# An antibody Fv against a Parabacteroides DUF4248 protein

A tryptophan, the only one in the target sequence, sat on a helix within the binding site, which also took in residues from both ends of the chain. The target was the DUF4248 domain-containing protein of Parabacteroides johnsonii, and the binder was an antibody Fv.

Target sequence: MQEATFRIRPYSKRELASLYFPETPTIDSTVSNLRLWIKRNGEVSEKLRETGYRTHSKIFTLRQVRILVEIFGEP

Starting design: VH: EVQLVESGGGLVQPGGSLRLSCAASGFTIYNKYIHWVRQAPGKGLEWVAYIAQVIGSTSYADSVKGRFTISADTSKNTAYLQMNSLRAEDTAVYYCARESKKYIPEELVYILIGFAYWGQGTLVTVSS VL: DIQMTQSPSSLSASVGDRVTITCRASQSISNFLAWYQQKPGKAPKLLIYSASSLQSGVPSRFSGSRSGTDFTLTISSLQPEDFATYYCQQVRGLPWTFGQGTKVEIK

Co-folded model of the target and the binder:
Amino acid sequence: MQEATFRIRPYSKRELASLYFPETPTIDSTVSNLRLWIKRNGEVSEKLRETGYRTHSKIFTLRQVRILVEIFGEP
Amino acid sequence: EVQLVESGGGLVQPGGSLRLSCAASGFTIYNKYIHWVRQAPGKGLEWVAYIAQVIGSTSYADSVKGRFTISADTSKNTAYLQMNSLRAEDTAVYYCARESKKYIPEELVYILIGFAYWGQGTLVTVSS
Amino acid sequence: DIQMTQSPSSLSASVGDRVTITCRASQSISNFLAWYQQKPGKAPKLLIYSASSLQSGVPSRFSGSRSGTDFTLTISSLQPEDFATYYCQQVRGLPWTFGQGTKVEIK
Repeated sequence: MQEATFRIRPYSKRELASLYFPETPTIDSTVSNLRLWIKRNGEVSEKLRETGYRTHSKIFTLRQVRILVEIFGEP
Repeated sequence: EVQLVESGGGLVQPGGSLRLSCAASGFTIYNKYIHWVRQAPGKGLEWVAYIAQVIGSTSYADSVKGRFTISADTSKNTAYLQMNSLRAEDTAVYYCARESKKYIPEELVYILIGFAYWGQGTLVTVSS
Repeated sequence: DIQMTQSPSSLSASVGDRVTITCRASQSISNFLAWYQQKPGKAPKLLIYSASSLQSGVPSRFSGSRSGTDFTLTISSLQPEDFATYYCQQVRGLPWTFGQGTKVEIK
């Protein structure tokens, strides 16, 4: 469900995934969707890797959130 | 200059199908939310659907769920609304609109403005 | 779904009058409300966002306010070009529902 206000800050992967995929029925599926979209976008994957992002990371830092928003747009 | 241009409206019989197009210029639809909003003659506005192509996110109003499919083709910078099993109550002018947000750098926040950009609309008439 | 109840359905006023249009949300929507103006044969035009923020290029005679779940659009001094239908829209939760509209006619 799209939010009227979106703040750039650190997010848990679960929290941010549910903002991007509000219609997905389970949290595990929403995290999987976000992980898949990151993996499939070479620019996002590359920029996140440069910040120390790992696939099993539980938290996106503020810088990592900026990268996602720049490329995917704000949720 | 941001523009949205709808096309594909016309007369169709109940149970029929129609595909609407929303051609965008002045921006790329890849990472934007594109919506369809309809207005029956002499009536108010009704939200129909949105697509956010980059993340594969879509949503539909209950009144059209299962009958309408929204999609986009980034290479043509165009969104589509496939309307199947059309009914008389689907008769309306169909607008596409771009969701707009304002970024406030001092607060690191995006605020939803709403629909700042609309196309001119395309008329769909469902009648025997 | 969140219902938006808009009143009045229509009104007549003279140039220079203060005009007030009201929308009530069926549940809390915070300030996530927009106002649109629509003239015959045209797409809606955004006037107000976030309940009270004026969209760029919109004359300052337009203003919006909120009290709880009640929202108000005010035109401080009605002009001939303000003859139109006005809609509120909540953007708190899908589906993003609109009020039924208020037609403003010049006497």

All structures and binding effects came from a computer model, and none was measured. Numbering runs sequentially along each chain rather than by an antibody scheme. Each variant was compared with the parent, the best design at that point.

At the start, heavy-chain CDR-H2 lay against the target's aromatic Tyr20, Phe21, Trp37 and Phe72. CDR-H3 made backbone hydrogen bonds to target Phe6 and Ile8 and a salt bridge to Glu74, while the light chain touched target Ala4.

## 1. Heavy-chain Tyr33Val + Glu99Pro

This pair was predicted to diminish binding. Heavy-chain Tyr33 had rested on the target's terminal Pro75, a contact the shorter valine lost. Heavy-chain position 99 had no lasting contact either way, but proline restricts the backbone and may have disturbed CDR-H3, where Tyr110 stopped packing against target Phe6. Either replacement could have been responsible.

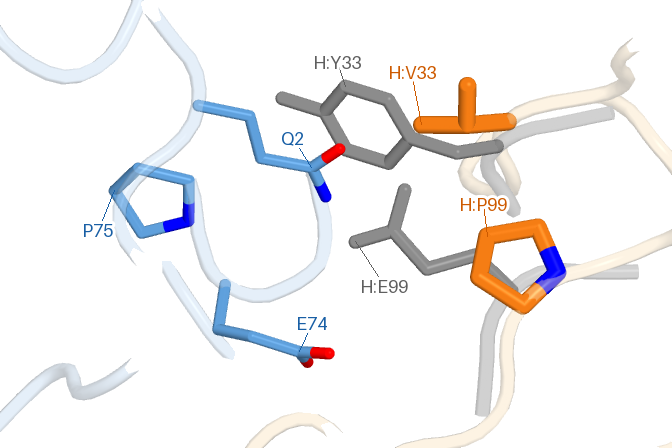
Heavy-chain Tyr33Val + Glu99Pro, with old side chains in gray, new ones in orange, and target Gln2, Glu74 and Pro75 in blue. Here and below, any dashes link polar atoms that lie close in one sampled model; the text follows the consensus of the predictions, so the two can differ.

## 2. Heavy-chain Ile55Val + Glu99Ser

Predicted affinity fell. Heavy-chain Ile55 had touched target Tyr20, Phe21 and Phe72 and made a backbone hydrogen bond to Trp37, whereas valine kept only Tyr20. The pose shifted, and contacts with target Asn41 and Ile8 disappeared. Heavy-chain Ser99 did not engage the target, though it could have acted indirectly.

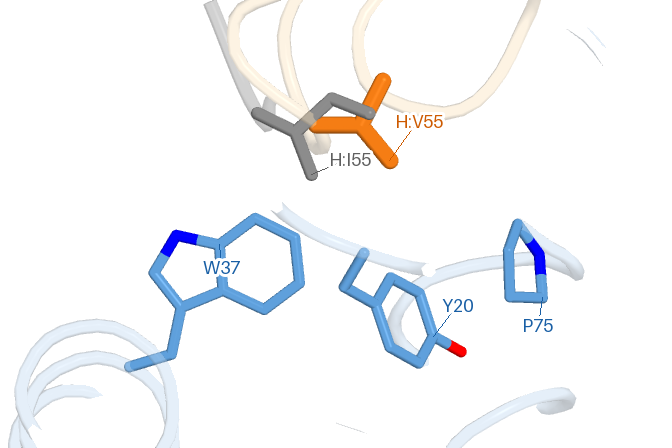
Heavy-chain Ile55Val near target Tyr20, Trp37 and Pro75, with the old binder superposed on the new pose.

## 3. Heavy-chain Tyr103Arg + light-chain Gly93Ser

The calculation strongly disfavored this variant. It could not be placed reliably on the target, so its contacts were unknown. In the parent, heavy-chain Tyr103 lay against target Ile8, while light-chain Gly93 made no persistent contact. A charged arginine may have suited that hydrophobic neighbor poorly, but it was not tested alone.

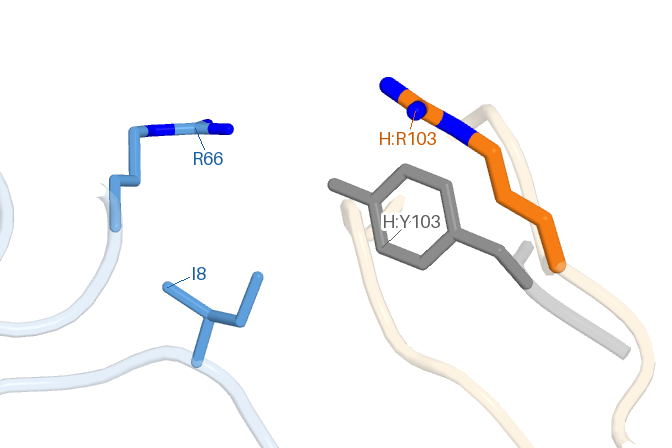
Heavy-chain Tyr103Arg, overlaid on the parent's pose, beside target Ile8 and Arg66.

## 4. Heavy-chain Ile55Ser

Predicted binding was essentially unchanged, and the parent stayed. Serine touched target Phe21 and Trp37 but gave up Tyr20 and Phe72. Heavy-chain Val54 gained packing and a backbone hydrogen bond with target Trp37, perhaps compensating, although heavy-chain Tyr30 lost its bond to target Asn41. This tolerance cast some suspicion on heavy-chain Glu99Ser in variant 2.

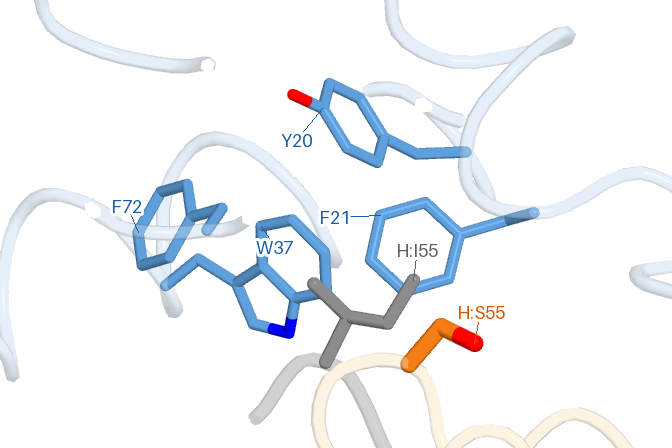
Heavy-chain Ile55Ser among target Tyr20, Phe21, Trp37 and Phe72.

## 5. Heavy-chain Val54Ala

This replacement was predicted to boost binding and was carried forward. Valine and alanine both sat against target Phe72, so the contacts did not explain the gain. Possibly a methyl group fitted beside the ring more easily than a branched side chain.

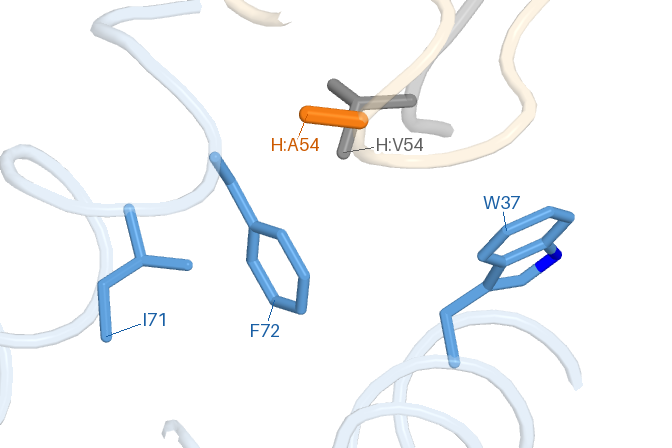
Heavy-chain Val54Ala beside target Trp37, Ile71 and Phe72.

## 6. Heavy-chain Ala52Lys

Predicted affinity rose, making this the new parent. Alanine had not engaged the target, but lysine reached Gly73 and hydrogen-bonded to the backbone of Phe72 and Glu74. Its long side chain ends in an ammonium group, a plausible partner for carbonyl oxygens in the target's acidic tail. Heavy-chain Asn31 also gained contacts with target Ile71 and Gly73. Together these apparently outweighed the loss of heavy-chain Ser57 packing against target Phe21 and of a bond from heavy-chain Lys101 to the target's Glu74 backbone.

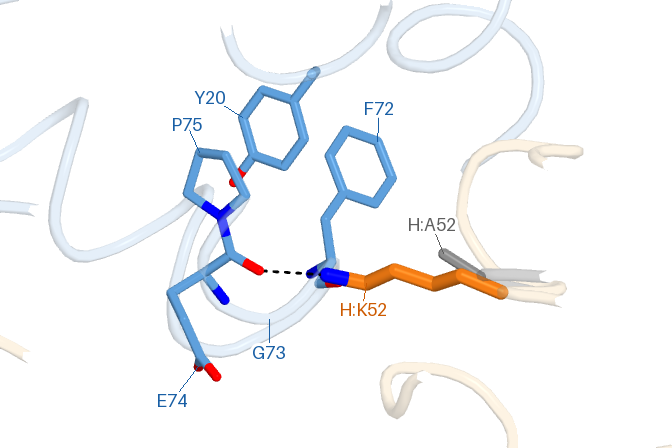
Heavy-chain Ala52Lys with target Tyr20, Phe72, Gly73, Glu74 and Pro75.

## 7. Heavy-chain Ile55Asn + Glu99Val

The variant was a poorer predicted binder. Asparagine bonded to the backbone of target Tyr20 and touched Phe21 and Trp37, but left Phe72, and hydrogen bonds to target Asn41 and Glu23 were lost elsewhere. Valine dropped the glutamate's glancing contact with target Met1. Every pair replacing heavy-chain Glu99 had fared worse, suggesting a role in supporting CDR-H3, though none isolated it.

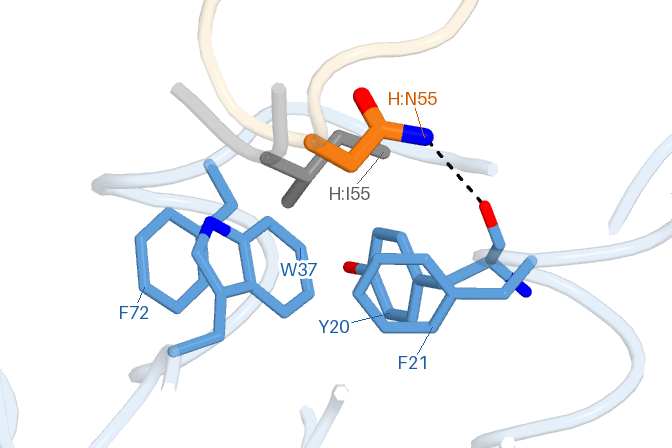
Heavy-chain Ile55Asn among target Tyr20, Phe21, Trp37 and Phe72.

## 8. Heavy-chain Glu107Tyr

This variant was level with the parent by the score and was not kept. Glutamate had only grazed target Arg7, and tyrosine merely brushed Met1 and Arg7. Contacts with target Glu23 and Ala4 lapsed elsewhere without evident cost.

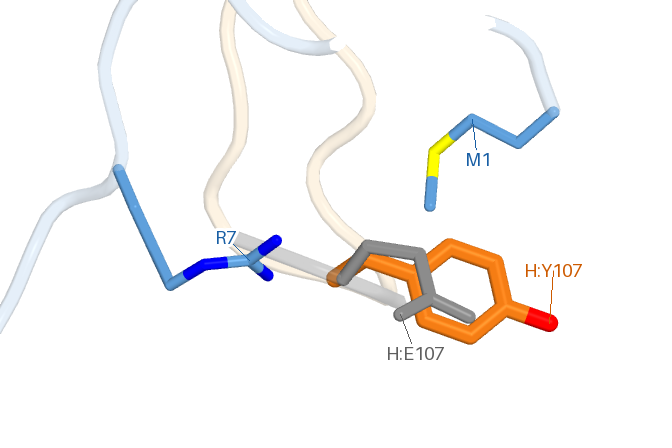
Heavy-chain Glu107Tyr near target Met1 and Arg7.

## 9. Heavy-chain Tyr110Arg + Leu112Pro

Predicted affinity fell sharply, and no dependable pose emerged. Heavy-chain Tyr110 had nestled among target Phe6, Ile8, Val69 and Glu74, while heavy-chain Leu112 made a backbone hydrogen bond with target Ala4. Arginine would bring charge into a largely hydrophobic patch, and proline lacks the amide hydrogen used in backbone pairing, so either might have done the damage.

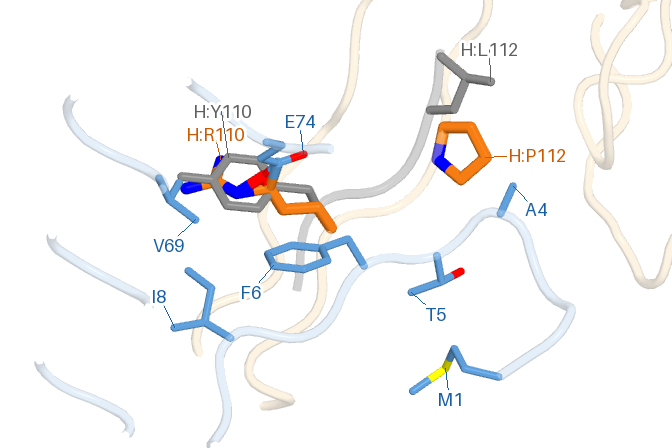
Heavy-chain Tyr110Arg + Leu112Pro with target Ala4, Phe6, Ile8, Val69 and Glu74.

## 10. Heavy-chain Tyr110Asn

This single replacement was far inferior by the score. Asparagine preserved the backbone bond with target Phe6 and still touched Glu74, but lost the packing against Phe6, Ile8 and Val69. The salt bridge from heavy-chain Lys101 to target Glu74 also broke. Backbone pairing apparently could not make up for the missing ring.

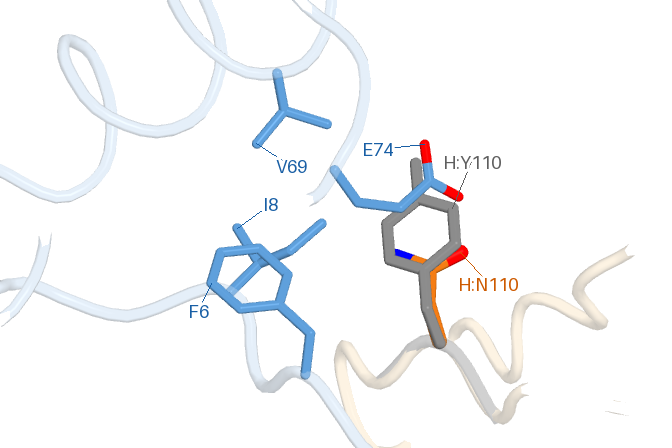
Heavy-chain Tyr110Asn beside target Phe6, Ile8, Val69 and Glu74.

## 11. Heavy-chain Val109Glu

Glutamate here was predicted to diminish binding greatly. Valine had leaned on target Arg7, so a salt bridge might have seemed likely, yet the model found no convincing placement. Valine favors extended backbone and can cover the aliphatic part of arginine, and those properties may have mattered more than opposite charge.

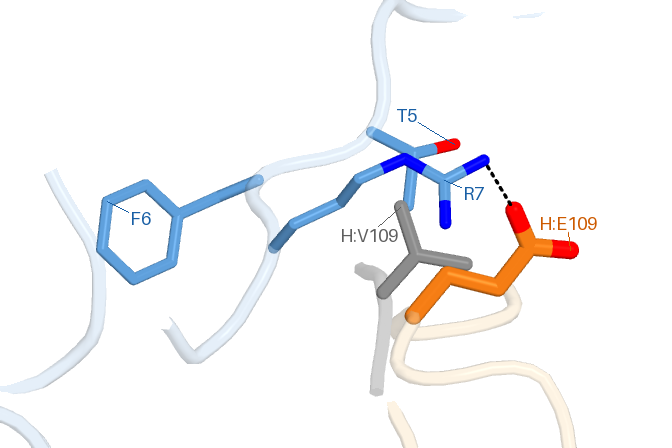
Heavy-chain Val109Glu alongside target Thr5, Phe6 and Arg7.

## 12. Heavy-chain Tyr33Val + Tyr110Arg

The result was a much poorer predicted binder. Arginine formed a salt bridge with target Glu74 and kept the backbone bond to Phe6, but abandoned the hydrophobic patch. Valine again lost target Pro75, and heavy-chain Lys52 lost contacts with target Phe72 and Gly73. The new charge pair seemed insufficient to offset these combined losses.

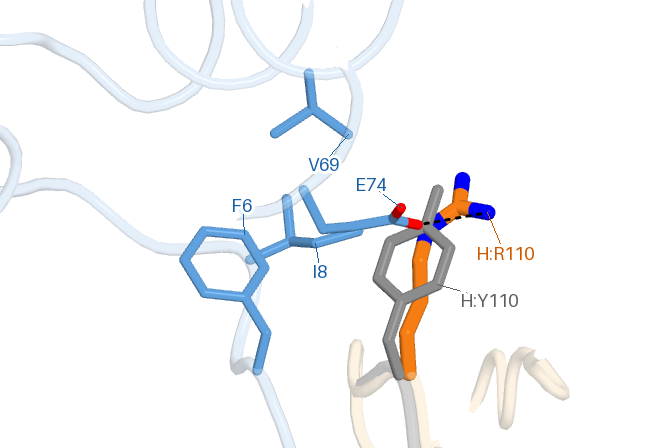
Heavy-chain Tyr110Arg with target Phe6, Ile8, Val69 and Glu74.

## 13. Heavy-chain Leu112Met + light-chain Leu94Lys

The calculation favored this pair, and both replacements entered the parent. The contacts offered no clear reason. Methionine only skimmed target Thr5, giving up leucine's packing and backbone bond with Ala4, and light-chain Phe32 also left that alanine. Light-chain position 94 remained at the fringe of target Glu23, where lysine might have added electrostatic attraction, but neither replacement could be credited separately.

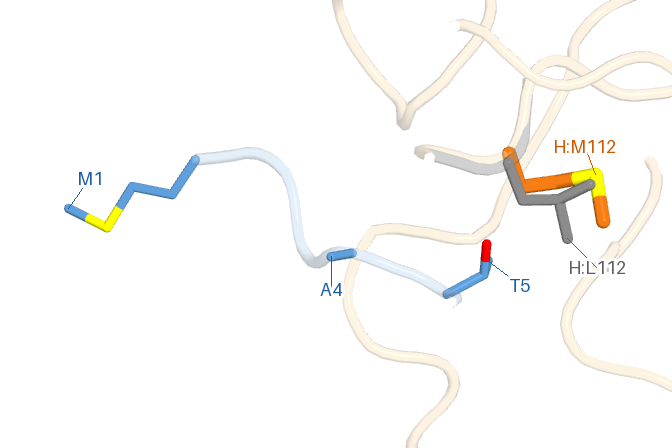
Heavy-chain Leu112Met near target Met1, Ala4 and Thr5.

## 14. Heavy-chain Leu108Tyr + light-chain Ser30Arg

Predicted affinity held steady, so the parent was retained. Tyrosine kept the backbone bond with target Ile8 and added packing against Arg66. Arginine exchanged serine's hydrogen bond to target Glu3 for simple packing, and heavy-chain Asn31 lost its bond to target Glu70. Gains and losses may have cancelled.

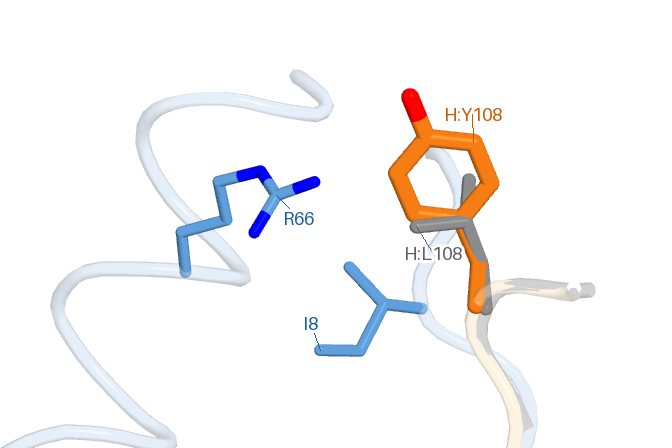
Heavy-chain Leu108Tyr beside target Ile8 and Arg66.

## 15. Heavy-chain Tyr110Glu + Ile111Leu

This variant was heavily disfavored by the calculation and gave no trustworthy complex. Glutamate in place of the ring would put negative charge beside the hydrophobic patch and target Glu74. That seemed the likelier cause, although heavy-chain Ile111 had touched target Gln2 and its replacement could have contributed.

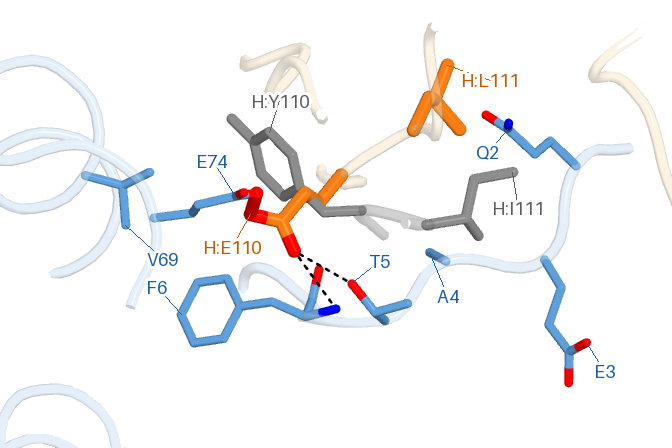
Heavy-chain Tyr110Glu + Ile111Leu with target Gln2, Thr5, Phe6, Val69 and Glu74.

## 16. Heavy-chain Ile55Leu

Leucine made no appreciable difference to predicted binding and was not adopted. It covered target Tyr20, Phe21 and Phe72 as isoleucine had, and packed against Trp37 in place of the backbone bond, consistent with their similar size and hydrophobicity. Elsewhere, packing was gained at target Thr5 and lost at Gly73.

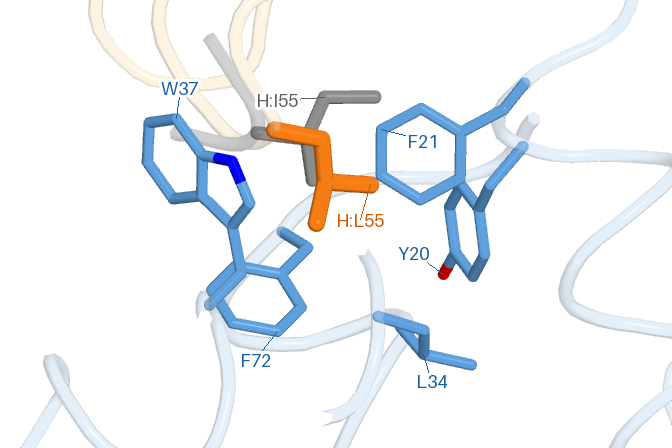
Heavy-chain Ile55Leu among target Tyr20, Phe21, Leu34, Trp37 and Phe72.

## 17. Light-chain Asn31Tyr

The calculation had no real preference, and the parent stood. Asparagine had lightly brushed target Met1 and Gln2, while tyrosine settled against Met1, and heavy-chain Asn31 lost its bond to target Glu70. Packing against a presumably mobile chain end may have been worth little.

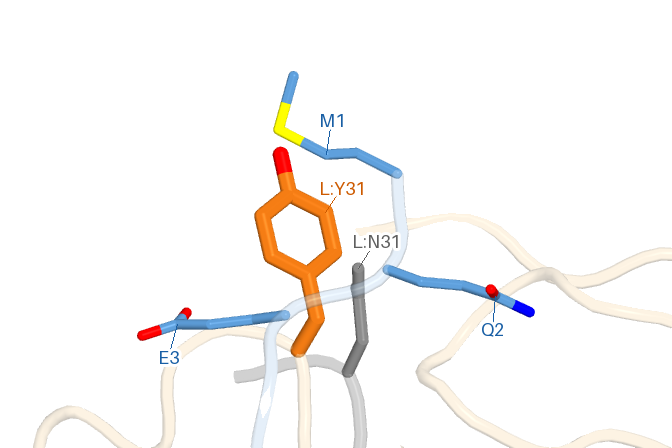
Light-chain Asn31Tyr near target Met1, Gln2 and Glu3.

## 18. Heavy-chain Tyr110Arg

On its own, this replacement made predicted affinity fall steeply. Arginine again kept the backbone bond to target Phe6 and paired with Glu74, but lost the packing against Phe6, Ile8 and Val69 and the bonds to Thr5. Contacts with target Gln2 and Glu3 also went, although one with Ala4 returned. A salt bridge appeared to be no substitute for covering the hydrophobic patch.

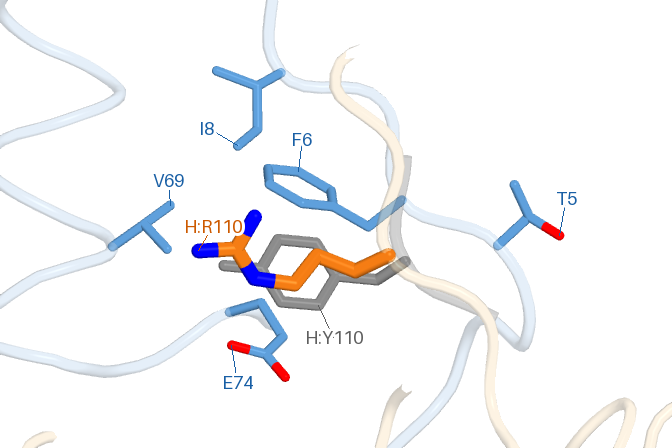
Heavy-chain Tyr110Arg with target Thr5, Phe6, Ile8, Val69 and Glu74.

## The final design and what the target wants

Variant 13 was the best overall and a far better predicted binder than the start. It carried heavy-chain Ala52Lys + Val54Ala + Leu112Met and light-chain Leu94Lys.

Final design: VH: EVQLVESGGGLVQPGGSLRLSCAASGFTIYNKYIHWVRQAPGKGLEWVAYIKQAIGSTSYADSVKGRFTISADTSKNTAYLQMNSLRAEDTAVYYCARESKKYIPEELVYIMIGFAYWGQGTLVTVSS VL: DIQMTQSPSSLSASVGDRVTITCRASQSISNFLAWYQQKPGKAPKLLIYSASSLQSGVPSRFSGSRSGTDFTLTISSLQPEDFATYYCQQVRGKPWTFGQGTKVEIK

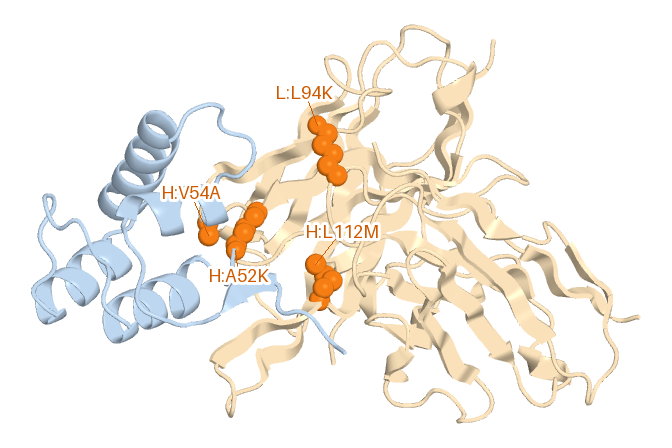
The final complex, with the target in pale blue, the binder in pale orange, and side chains that differ from the start as orange spheres.

The predictions favored a CDR-H3 paired by its backbone with the target from Thr5 to Ile8, with heavy-chain Val109 against target Arg7 and the ring of heavy-chain Tyr110 against target Phe6, Ile8 and Val69. At the target's C-terminal end, they favored a long hydrogen-bond donor, heavy-chain Lys52, and a small side chain, heavy-chain Ala54, beside target Phe72. Heavy-chain Lys101 retained its salt bridge to target Glu74 but was never varied. Heavy-chain Met112 and light-chain Lys94 were supported only as a pair.

Heavy-chain position 55 accepted isoleucine, leucine or serine, and extra tyrosines at the rim brought no predicted gain. The clearest things to avoid were a charged or small polar residue at heavy-chain 110 and glutamate at heavy-chain 109. More tentatively, since they were replaced only in pairs, the predictions favored keeping heavy-chain Tyr33, Glu99 and Tyr103 and avoiding proline at heavy-chain 112.